# Shaping a minibinder against lipid-A-disaccharide synthase

The starting design is a 67-residue minibinder that lies along a strand of its target, lipid-A-disaccharide synthase from Acetobacteraceae (possibly a single domain of the enzyme).

Target sequence: MQRVFYERKMVENTPQPLIWILAGEASGDVLGARLMHAIRAQNPTIRFAGVGGPRMEEEGLQSLFPMRDLAVMGLVEILPRIRALSARLDQAVTHIKAVKPDLVVTIDSPGFTLRLLRRIAGLGVLRVHYVAPKYGRGGNSG

Starting design: MEKYKIIEVKLDEKKKTVIIKAKKGDKELIVDLPLDGLTLEQIYFDVNGKKMNAKELAEKYGYKVIR

Co-folded model of the target and the binder:
């Protein structure tokens, strides 16, 4: 009886899979859009939430905040920049807790993404990070 | 608290995807993660605070290749 009720409740109330995906810069936005397109082609029931740019929005993502808020242009303003990034980090963590995704995918932008991944480690969510070969950090390779 | 545990990692050479199967309690997740021209070493999983790339993870959980 209890096992049957649990299985029926699981089937009826199991949400479609949700992937929380984040790109912090234009090259990651392109990769993120290609990932979303390819993943949805294989499993059309997968939903997406997170942060991205125009390419990911063309794939249907409603970005939590503008991707440009994660842009890093060097060390121009240390303390105000840290506070602004921390606010966006808090916003992302709060949203992940609210929507309860099955998978979090982050693309490039290691300063922000590593902090995000550490903040959500205790939630038991599967976390995947893509490291693109592009050299978008400051435009120099080295 | 419940965590997703990866139970299977496969490489689909034809589709150029890494297939991840993971469980959290009664929930199961199967996702085909596109390589998009990246190597297995460029896709990382955060496993209990440690980064393991897809190659290392496949070796840990049994490496299978799907044509």

The binder's fourth strand pairs with the target's Arg127 and His129. Binder Pro34 and Asp36 meet the helical surface around target Arg34, while binder Tyr4 and Ile6 cover target Leu126.

Every structure and every verdict on binding here comes from computation, not experiment. Each design is made from the parent sequence, the best so far, and only an improvement replaces it.

## p.Lys10Ala

Problem: Binder Lys10, on the first strand, has no lasting target contact. Does p.Lys10Ala leave binding better or worse than in the parent sequence?

Solution: Better, by prediction, and it is carried forward. Alanine makes no contact either, but binder Lys15 and Glu28 gain hydrogen bonds to target Gln42 and Thr14, respectively. The benefit seems indirect.

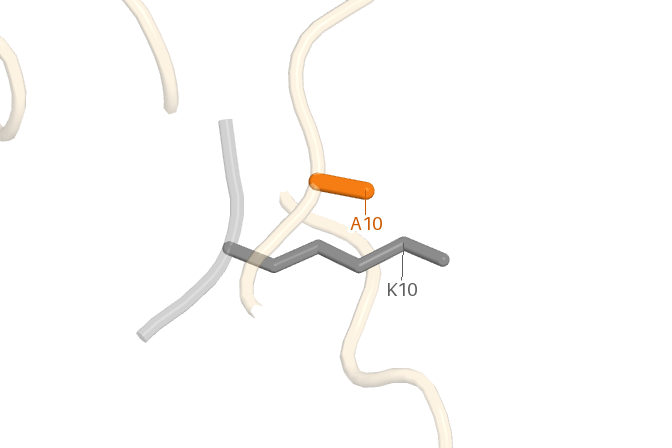
The site of p.Lys10Ala, with no target residue near enough to draw; close-ups show old side chains in gray, new ones in orange and target residues in blue. In every panel, a dashed line is a polar contact in that particular model; only those that persist from model to model count as bonds in the text.

## p.Asp26Lys

Problem: Binder Asp26 sits in a loop, clear of the target. Does p.Asp26Lys weaken binding?

Solution: No, predicted binding looks unaffected, and the parent sequence stays. Lys26 is equally detached, which may explain why the charge reversal is tolerated. Binder Ile30 picks up target Tyr6 without evident benefit.

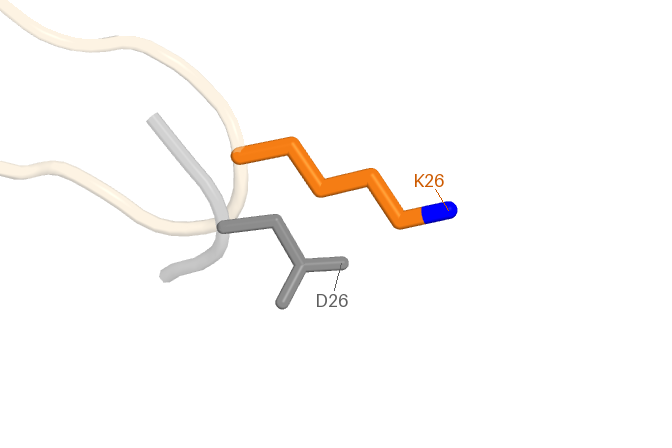
The site of p.Asp26Lys, with no target residue in range.

## p.Phe45Tyr

Problem: Binder Phe45, on the fourth strand, rests against target Val128. After p.Phe45Tyr, how well does this binder bind?

Solution: Probably far less well than before. No reliable bound arrangement emerges. The added hydroxyl may be hard to accommodate against a nonpolar surface.

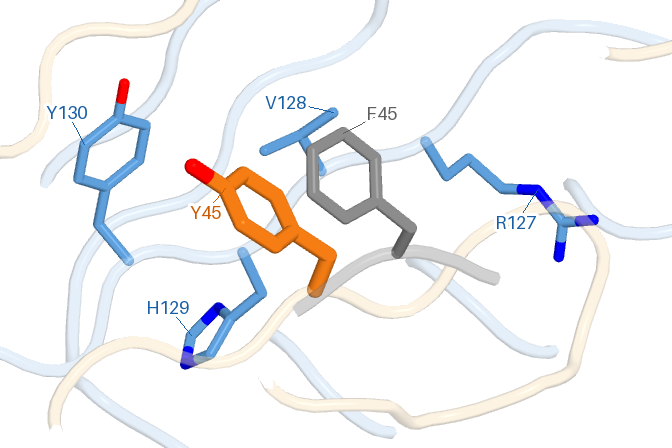
p.Phe45Tyr overlaid on the parent pose, beside target Arg127, Val128, His129 and Tyr130.

## p.Lys3Gln/p.Asp12Leu/p.Leu29Ser/p.Phe45Gln

Problem: Binder Lys3 touches target Gly124, Leu29 touches target Pro17 and Asp102, and Phe45 covers target Val128; Asp12 has no partner. Is binding better or worse with these four substitutions?

Solution: Much worse in the model, which cannot place the binder convincingly. Making two hydrophobic contacts polar is a plausible cause, though the substitutions cannot be judged separately.

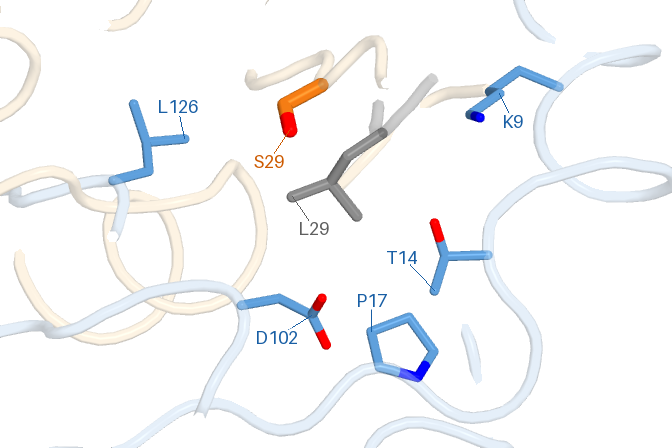
p.Leu29Ser overlaid on the parent pose, near target Pro17, Asp102 and Leu126.

## p.Asp36Asn

Problem: Binder loop residue Asp36 lies against target Leu31 and Arg34, forming a salt bridge with the arginine. Does p.Asp36Asn weaken binding?

Solution: Yes, the predicted loss is large. Asn36 touches the same residues but forms no salt bridge, and the hydrogen bonds from binder Lys15 and Glu28 disappear. Since the two side chains are similar in shape, charge is probably what matters.

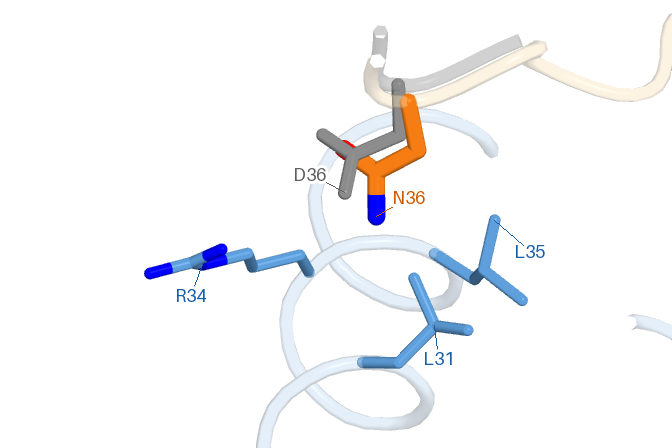
p.Asp36Asn beside target Leu31, Arg34 and Leu35.

## p.Gln42Phe

Problem: Binder Gln42, in a loop, hydrogen-bonds to the backbone of target Val131 through both its main chain and its side chain. How well does the p.Gln42Phe design bind?

Solution: Probably less well than before. Phe42 keeps the main-chain bond and leans on Val131, while binder Ala22 reaches target Leu126. A bulky nonpolar ring may suit this backbone edge less than an amide does.

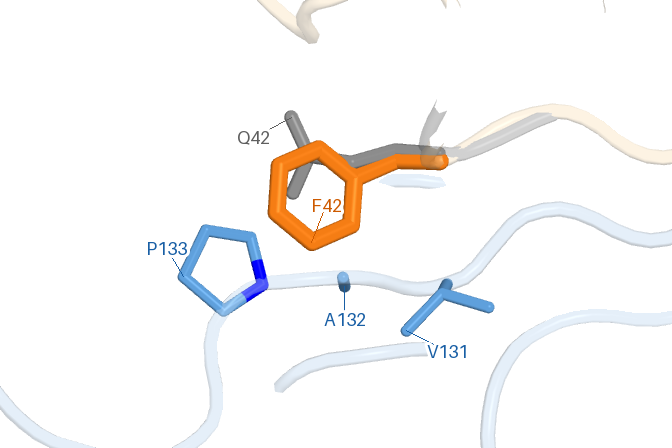
p.Gln42Phe beside target Val131, Ala132 and Pro133.

## p.Leu33Met

Problem: Binder Leu33, on the third strand, nestles against target Val128. With p.Leu33Met, does the binder hold its target better or worse than the parent sequence does?

Solution: Worse, as modelled. Met33 touches target Tyr130 instead, and the binder shifts, separating its Tyr4 from target Asp102 and losing its Lys15 hydrogen bond. Leucine's branched shape apparently seats the binder better than a longer, flexible chain.

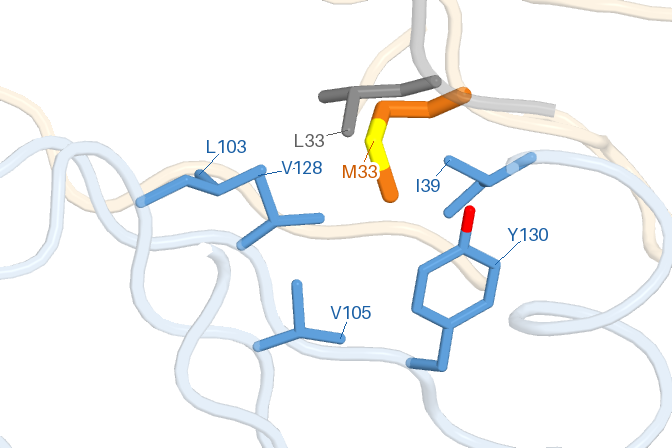
p.Leu33Met among target Ile39, Leu103, Val105, Val128 and Tyr130.

## p.Glu2Ile/p.Tyr4His/p.Leu33Asp/p.Arg67Asn

Problem: Binder Tyr4 contacts target Asp102, Gly124 and Leu126, and Leu33 meets target Val128. Binder Glu2 grazes target Leu123 and Gly124, and Arg67 grazes target Gln2. Do these substitutions weaken binding?

Solution: Yes, severely by prediction, with no credible docking. A carboxylate beside target Val128 is the leading suspect, but the other substitutions may contribute.

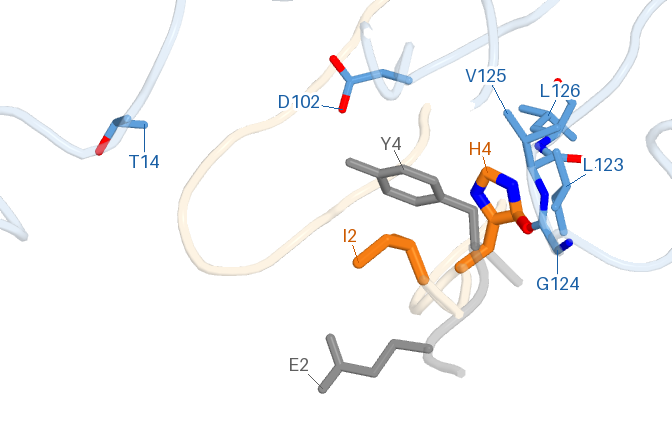
p.Tyr4His and p.Glu2Ile near target Asp102, Leu123, Gly124 and Leu126.

## p.Pro34Val

Problem: Binder Pro34 fits against target Leu35, Ala38 and Ile39, and its backbone hydrogen-bonds to target Tyr130. After p.Pro34Val, how well does the binder bind?

Solution: Probably much less well; its position on the target becomes uncertain. Valine is also nonpolar, so proline's compact ring and constrained backbone are likely what this site needs.

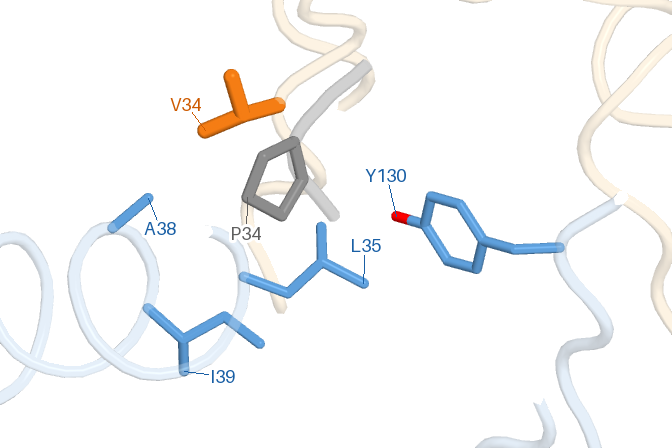
p.Pro34Val with target Leu35, Ala38, Ile39 and Tyr130.

## p.Leu38Ile

Problem: Binder loop residue Leu38 contacts target Tyr130 and Pro133. Is binding better or worse after p.Leu38Ile?

Solution: Far worse, by prediction. Ile38 retains only Tyr130, and the binder moves, losing contacts at its Tyr4, Glu28 and Leu29. Branching closer to the backbone may spoil the fit, even though the atoms are the same.

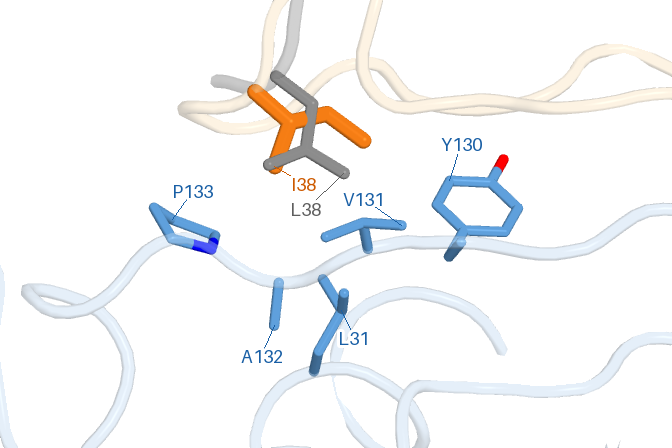
p.Leu38Ile near target Leu31, Tyr130 and Pro133.

## p.Glu28Arg/p.Tyr44Gln/p.Phe45Tyr/p.Ile66Thr

Problem: Binder Glu28 hydrogen-bonds to target Thr14, Tyr44 meets target His129 and Val131, and Phe45 covers target Val128; Ile66 has no steady partner. Does this combination weaken binding?

Solution: Yes, the computed drop is large. Yet Gln44 and Tyr45 preserve the old contacts, Arg28 adds target Val11 and Glu12, and Thr66 stays unengaged. The contacts do not explain the loss, although p.Phe45Tyr fares badly on its own too.

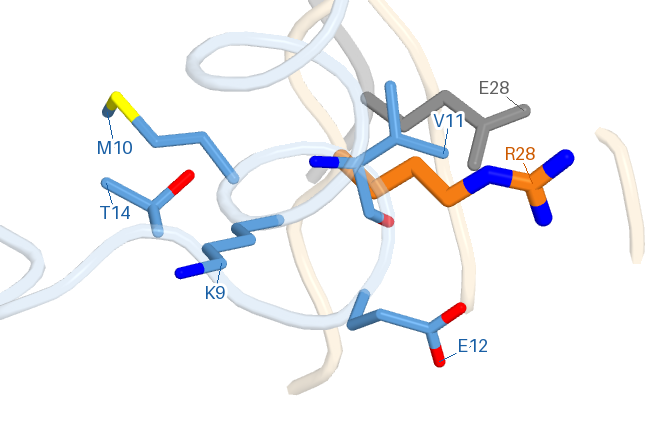
p.Glu28Arg beside target Lys9, Val11, Glu12 and Thr14.

## p.Ile6Arg/p.Glu8Ala/p.Lys27Arg/p.Ile30Met

Problem: Binder Ile6 rests on target Leu126, while binder Glu8, Lys27 and Ile30 only brush target Phe5, Thr14 and Asn13, respectively. How well does the design with all four substitutions bind?

Solution: Probably far less well. Arg27 forms a salt bridge with target Asp102, and Ala8 and Met30 reach target Tyr6 and Arg8. However, Arg6 leaves Leu126, the binder shifts, and its Tyr4 loses backbone pairing with target Gly124. The new contacts seem not to repay that disruption, whichever substitution causes it.

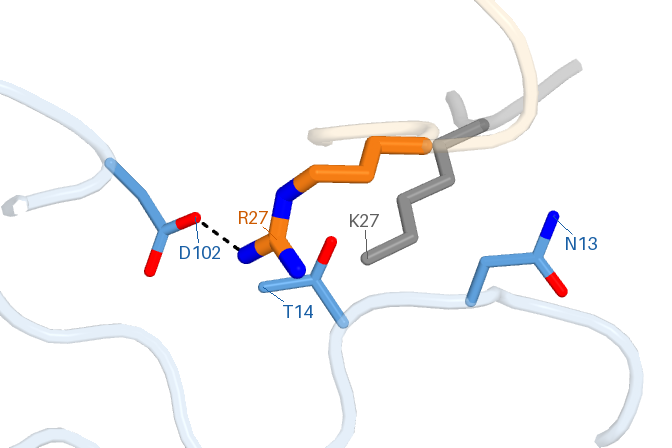
p.Lys27Arg near target Asn13, Thr14 and Asp102.

## p.Lys21Asn

Problem: Binder Lys21, on the second strand, makes no persistent target contact. Does p.Lys21Asn leave binding better or worse?

Solution: Much better, by prediction, and this becomes the parent sequence. Asn21 merely grazes target Tyr6, but binder Glu8 now lies against that tyrosine, Glu13 forms a salt bridge with target Arg3, and Lys64 meets target Val4. Removing a long, positive side chain may let the target's N-terminal segment, itself rich in positive residues, settle onto the binder.

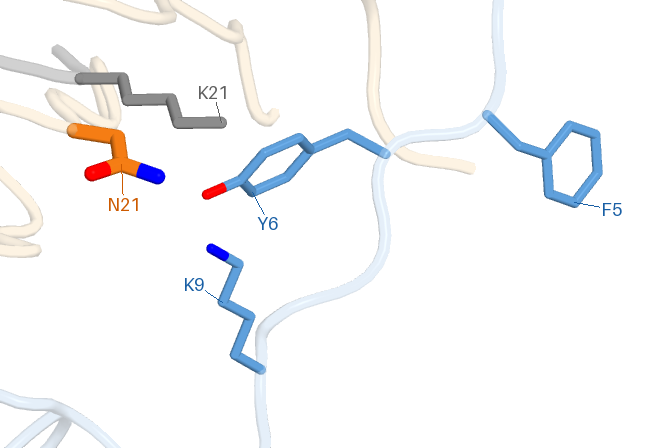
p.Lys21Asn near target Phe5, Tyr6 and Lys9.

## p.Asp26Lys on the Asn21 background

Problem: In this parent sequence, binder Asp26 still has no target partner. Does p.Asp26Lys weaken binding here?

Solution: Yes, this time it is predicted to. Lys26 stays detached, and binder Glu8 even gains a salt bridge with target Lys9, so contacts offer no explanation. A substitution that is neutral in one background need not be in another.

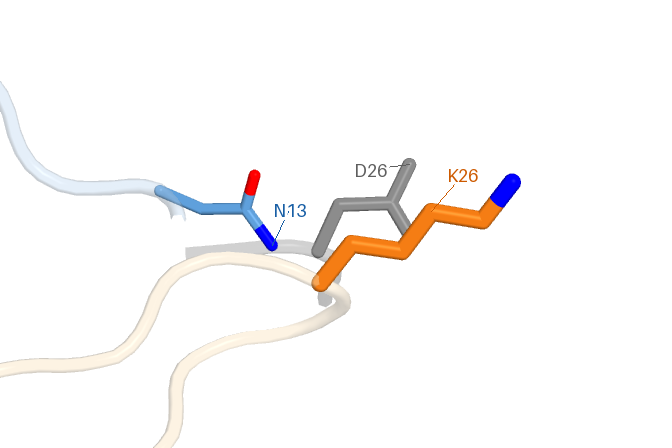
p.Asp26Lys with target Asn13.

## p.Glu28Ile

Problem: The backbone of binder Glu28, on the third strand, pairs with target Thr14. After p.Glu28Ile, how well does the binder bind?

Solution: Probably less well. Ile28 keeps a hydrogen bond to Thr14 but loses the backbone-to-backbone one, and binder Val65 loses its pairing with target Val4. The target's N-terminal segment may be held less securely without the glutamate.

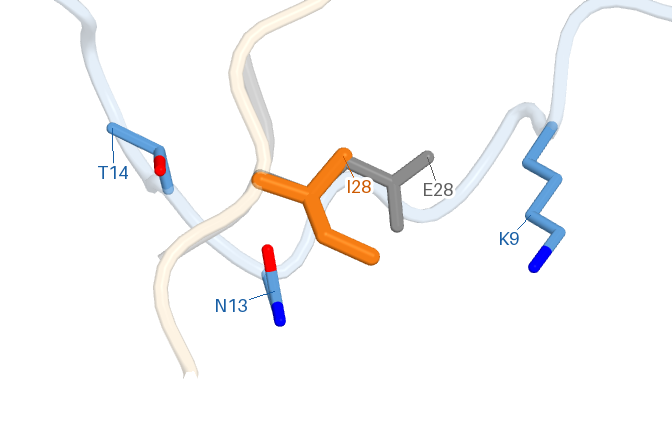
p.Glu28Ile beside target Lys9, Asn13 and Thr14.

## p.Tyr4Trp/p.Gln42Asn/p.Asp46Tyr/p.Val47Glu

Problem: Binder Tyr4 contacts target Asp102, Gly124 and Leu126, and Gln42 bonds to target Val131. Binder Asp46 holds target Arg127 by backbone pairing and a salt bridge; Val47 has no partner. Is binding better or worse with these substitutions?

Solution: Better in the model, and all four are carried forward. Trp4 and Asn42 give up side-chain hydrogen bonds but keep their backbone ones. Tyr46 trades the salt bridge for packing that extends to target Leu117, and Glu47 stays unengaged. Broader aromatic coverage may outweigh these losses and those at binder Val31 and Leu38, but no single substitution can take the credit.

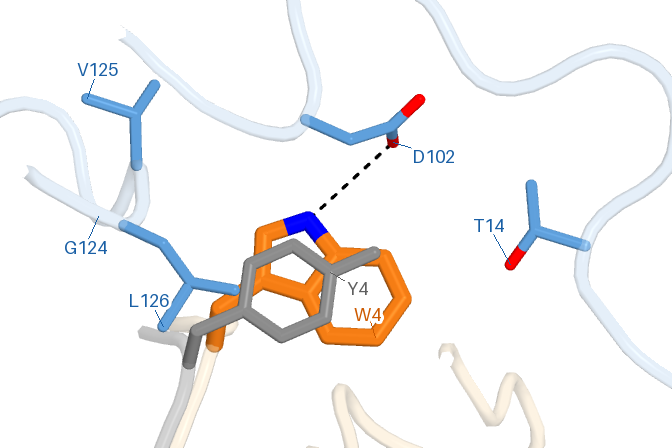
p.Tyr4Trp beside target Asp102, Gly124, Val125 and Leu126.

## p.Met1Arg

Problem: Binder Met1, at the start of the chain, just skims target Gly122. Does p.Met1Arg weaken binding?

Solution: Yes, by prediction. Arg1 finds no lasting partner, while binder Lys15 loses its hydrogen bond to target Gln42 and binder Glu28 its salt bridge to target Lys9. Why these other contacts suffer is unclear.

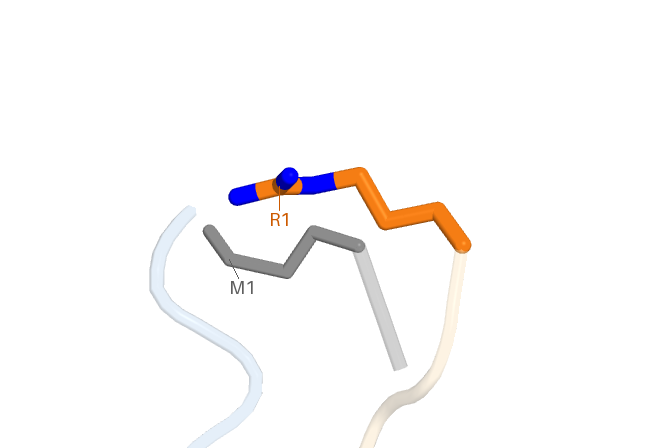
p.Met1Arg, with the parent binder overlaid on the new pose and no target residue in range.

## p.Ile19Thr/p.Leu29Tyr/p.Ile30Ser/p.Leu38Met

Problem: Binder Ile19 grazes target Arg8, Leu29 meets target Pro17, Ile30 contacts target Val11 and Asn13, and Leu38 rests on target Tyr130 and Ala132. After these substitutions, how well does the binder bind?

Solution: Probably far less well, with no dependable model of the complex. Several nonpolar side chains change shape or polarity together, so the cause cannot be isolated.

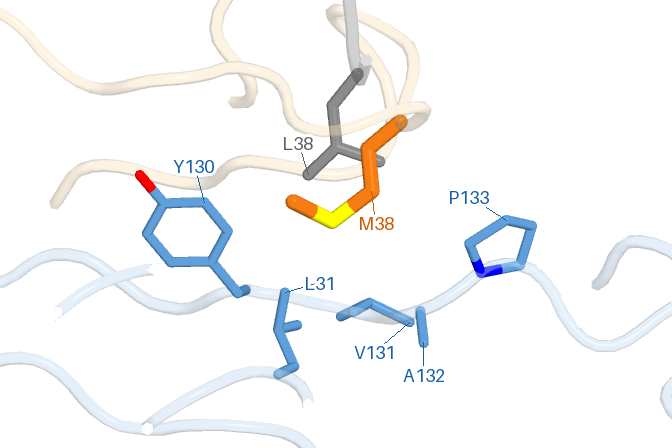
p.Leu38Met near target Tyr130, Ala132 and Pro133.

## What the target asks of a binder

The best design carries p.Tyr4Trp/p.Lys10Ala/p.Lys21Asn/p.Gln42Asn/p.Asp46Tyr/p.Val47Glu. It is predicted to bind far better than the starting design, and its interface is modelled with confidence.

Final design: MEKWKIIEVALDEKKKTVIINAKKGDKELIVDLPLDGLTLENIYFYENGKKMNAKELAEKYGYKVIR

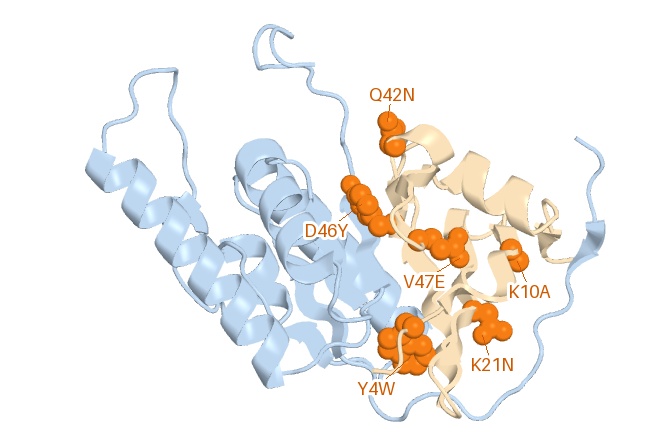
The whole final complex, with the target in pale blue, the binder in pale orange and side chains that differ from the start as orange spheres.

The predictions favor backbone pairing along target Arg127 to Val131, supported by precisely shaped nonpolar side chains: binder Leu33 and Phe45 on target Val128, Pro34 against the target helix, and Leu38 on target Tyr130. They also favor a negative charge at binder position 36, facing target Arg34.

Around that core, the best model has Trp4 and Ile6 over target Leu126, Tyr46 against target Leu117 and Arg127, and a small amide at binder position 42, though none of these is tested alone. Alanine and asparagine are preferred to lysine at binder positions 10 and 21. Binder Glu13, Glu28 and Asp32 meet target Arg3, Lys9 and Arg8, while binder Val65 pairs with the target's N-terminal strand.

The predictions argue against adding polarity near target Val128, neutralizing binder Asp36, placing phenylalanine at binder position 42, or adding positive charge at binder positions 1 and 26. Above all, they discourage treating similar side chains as interchangeable at binder positions 33, 34, 38 and 45.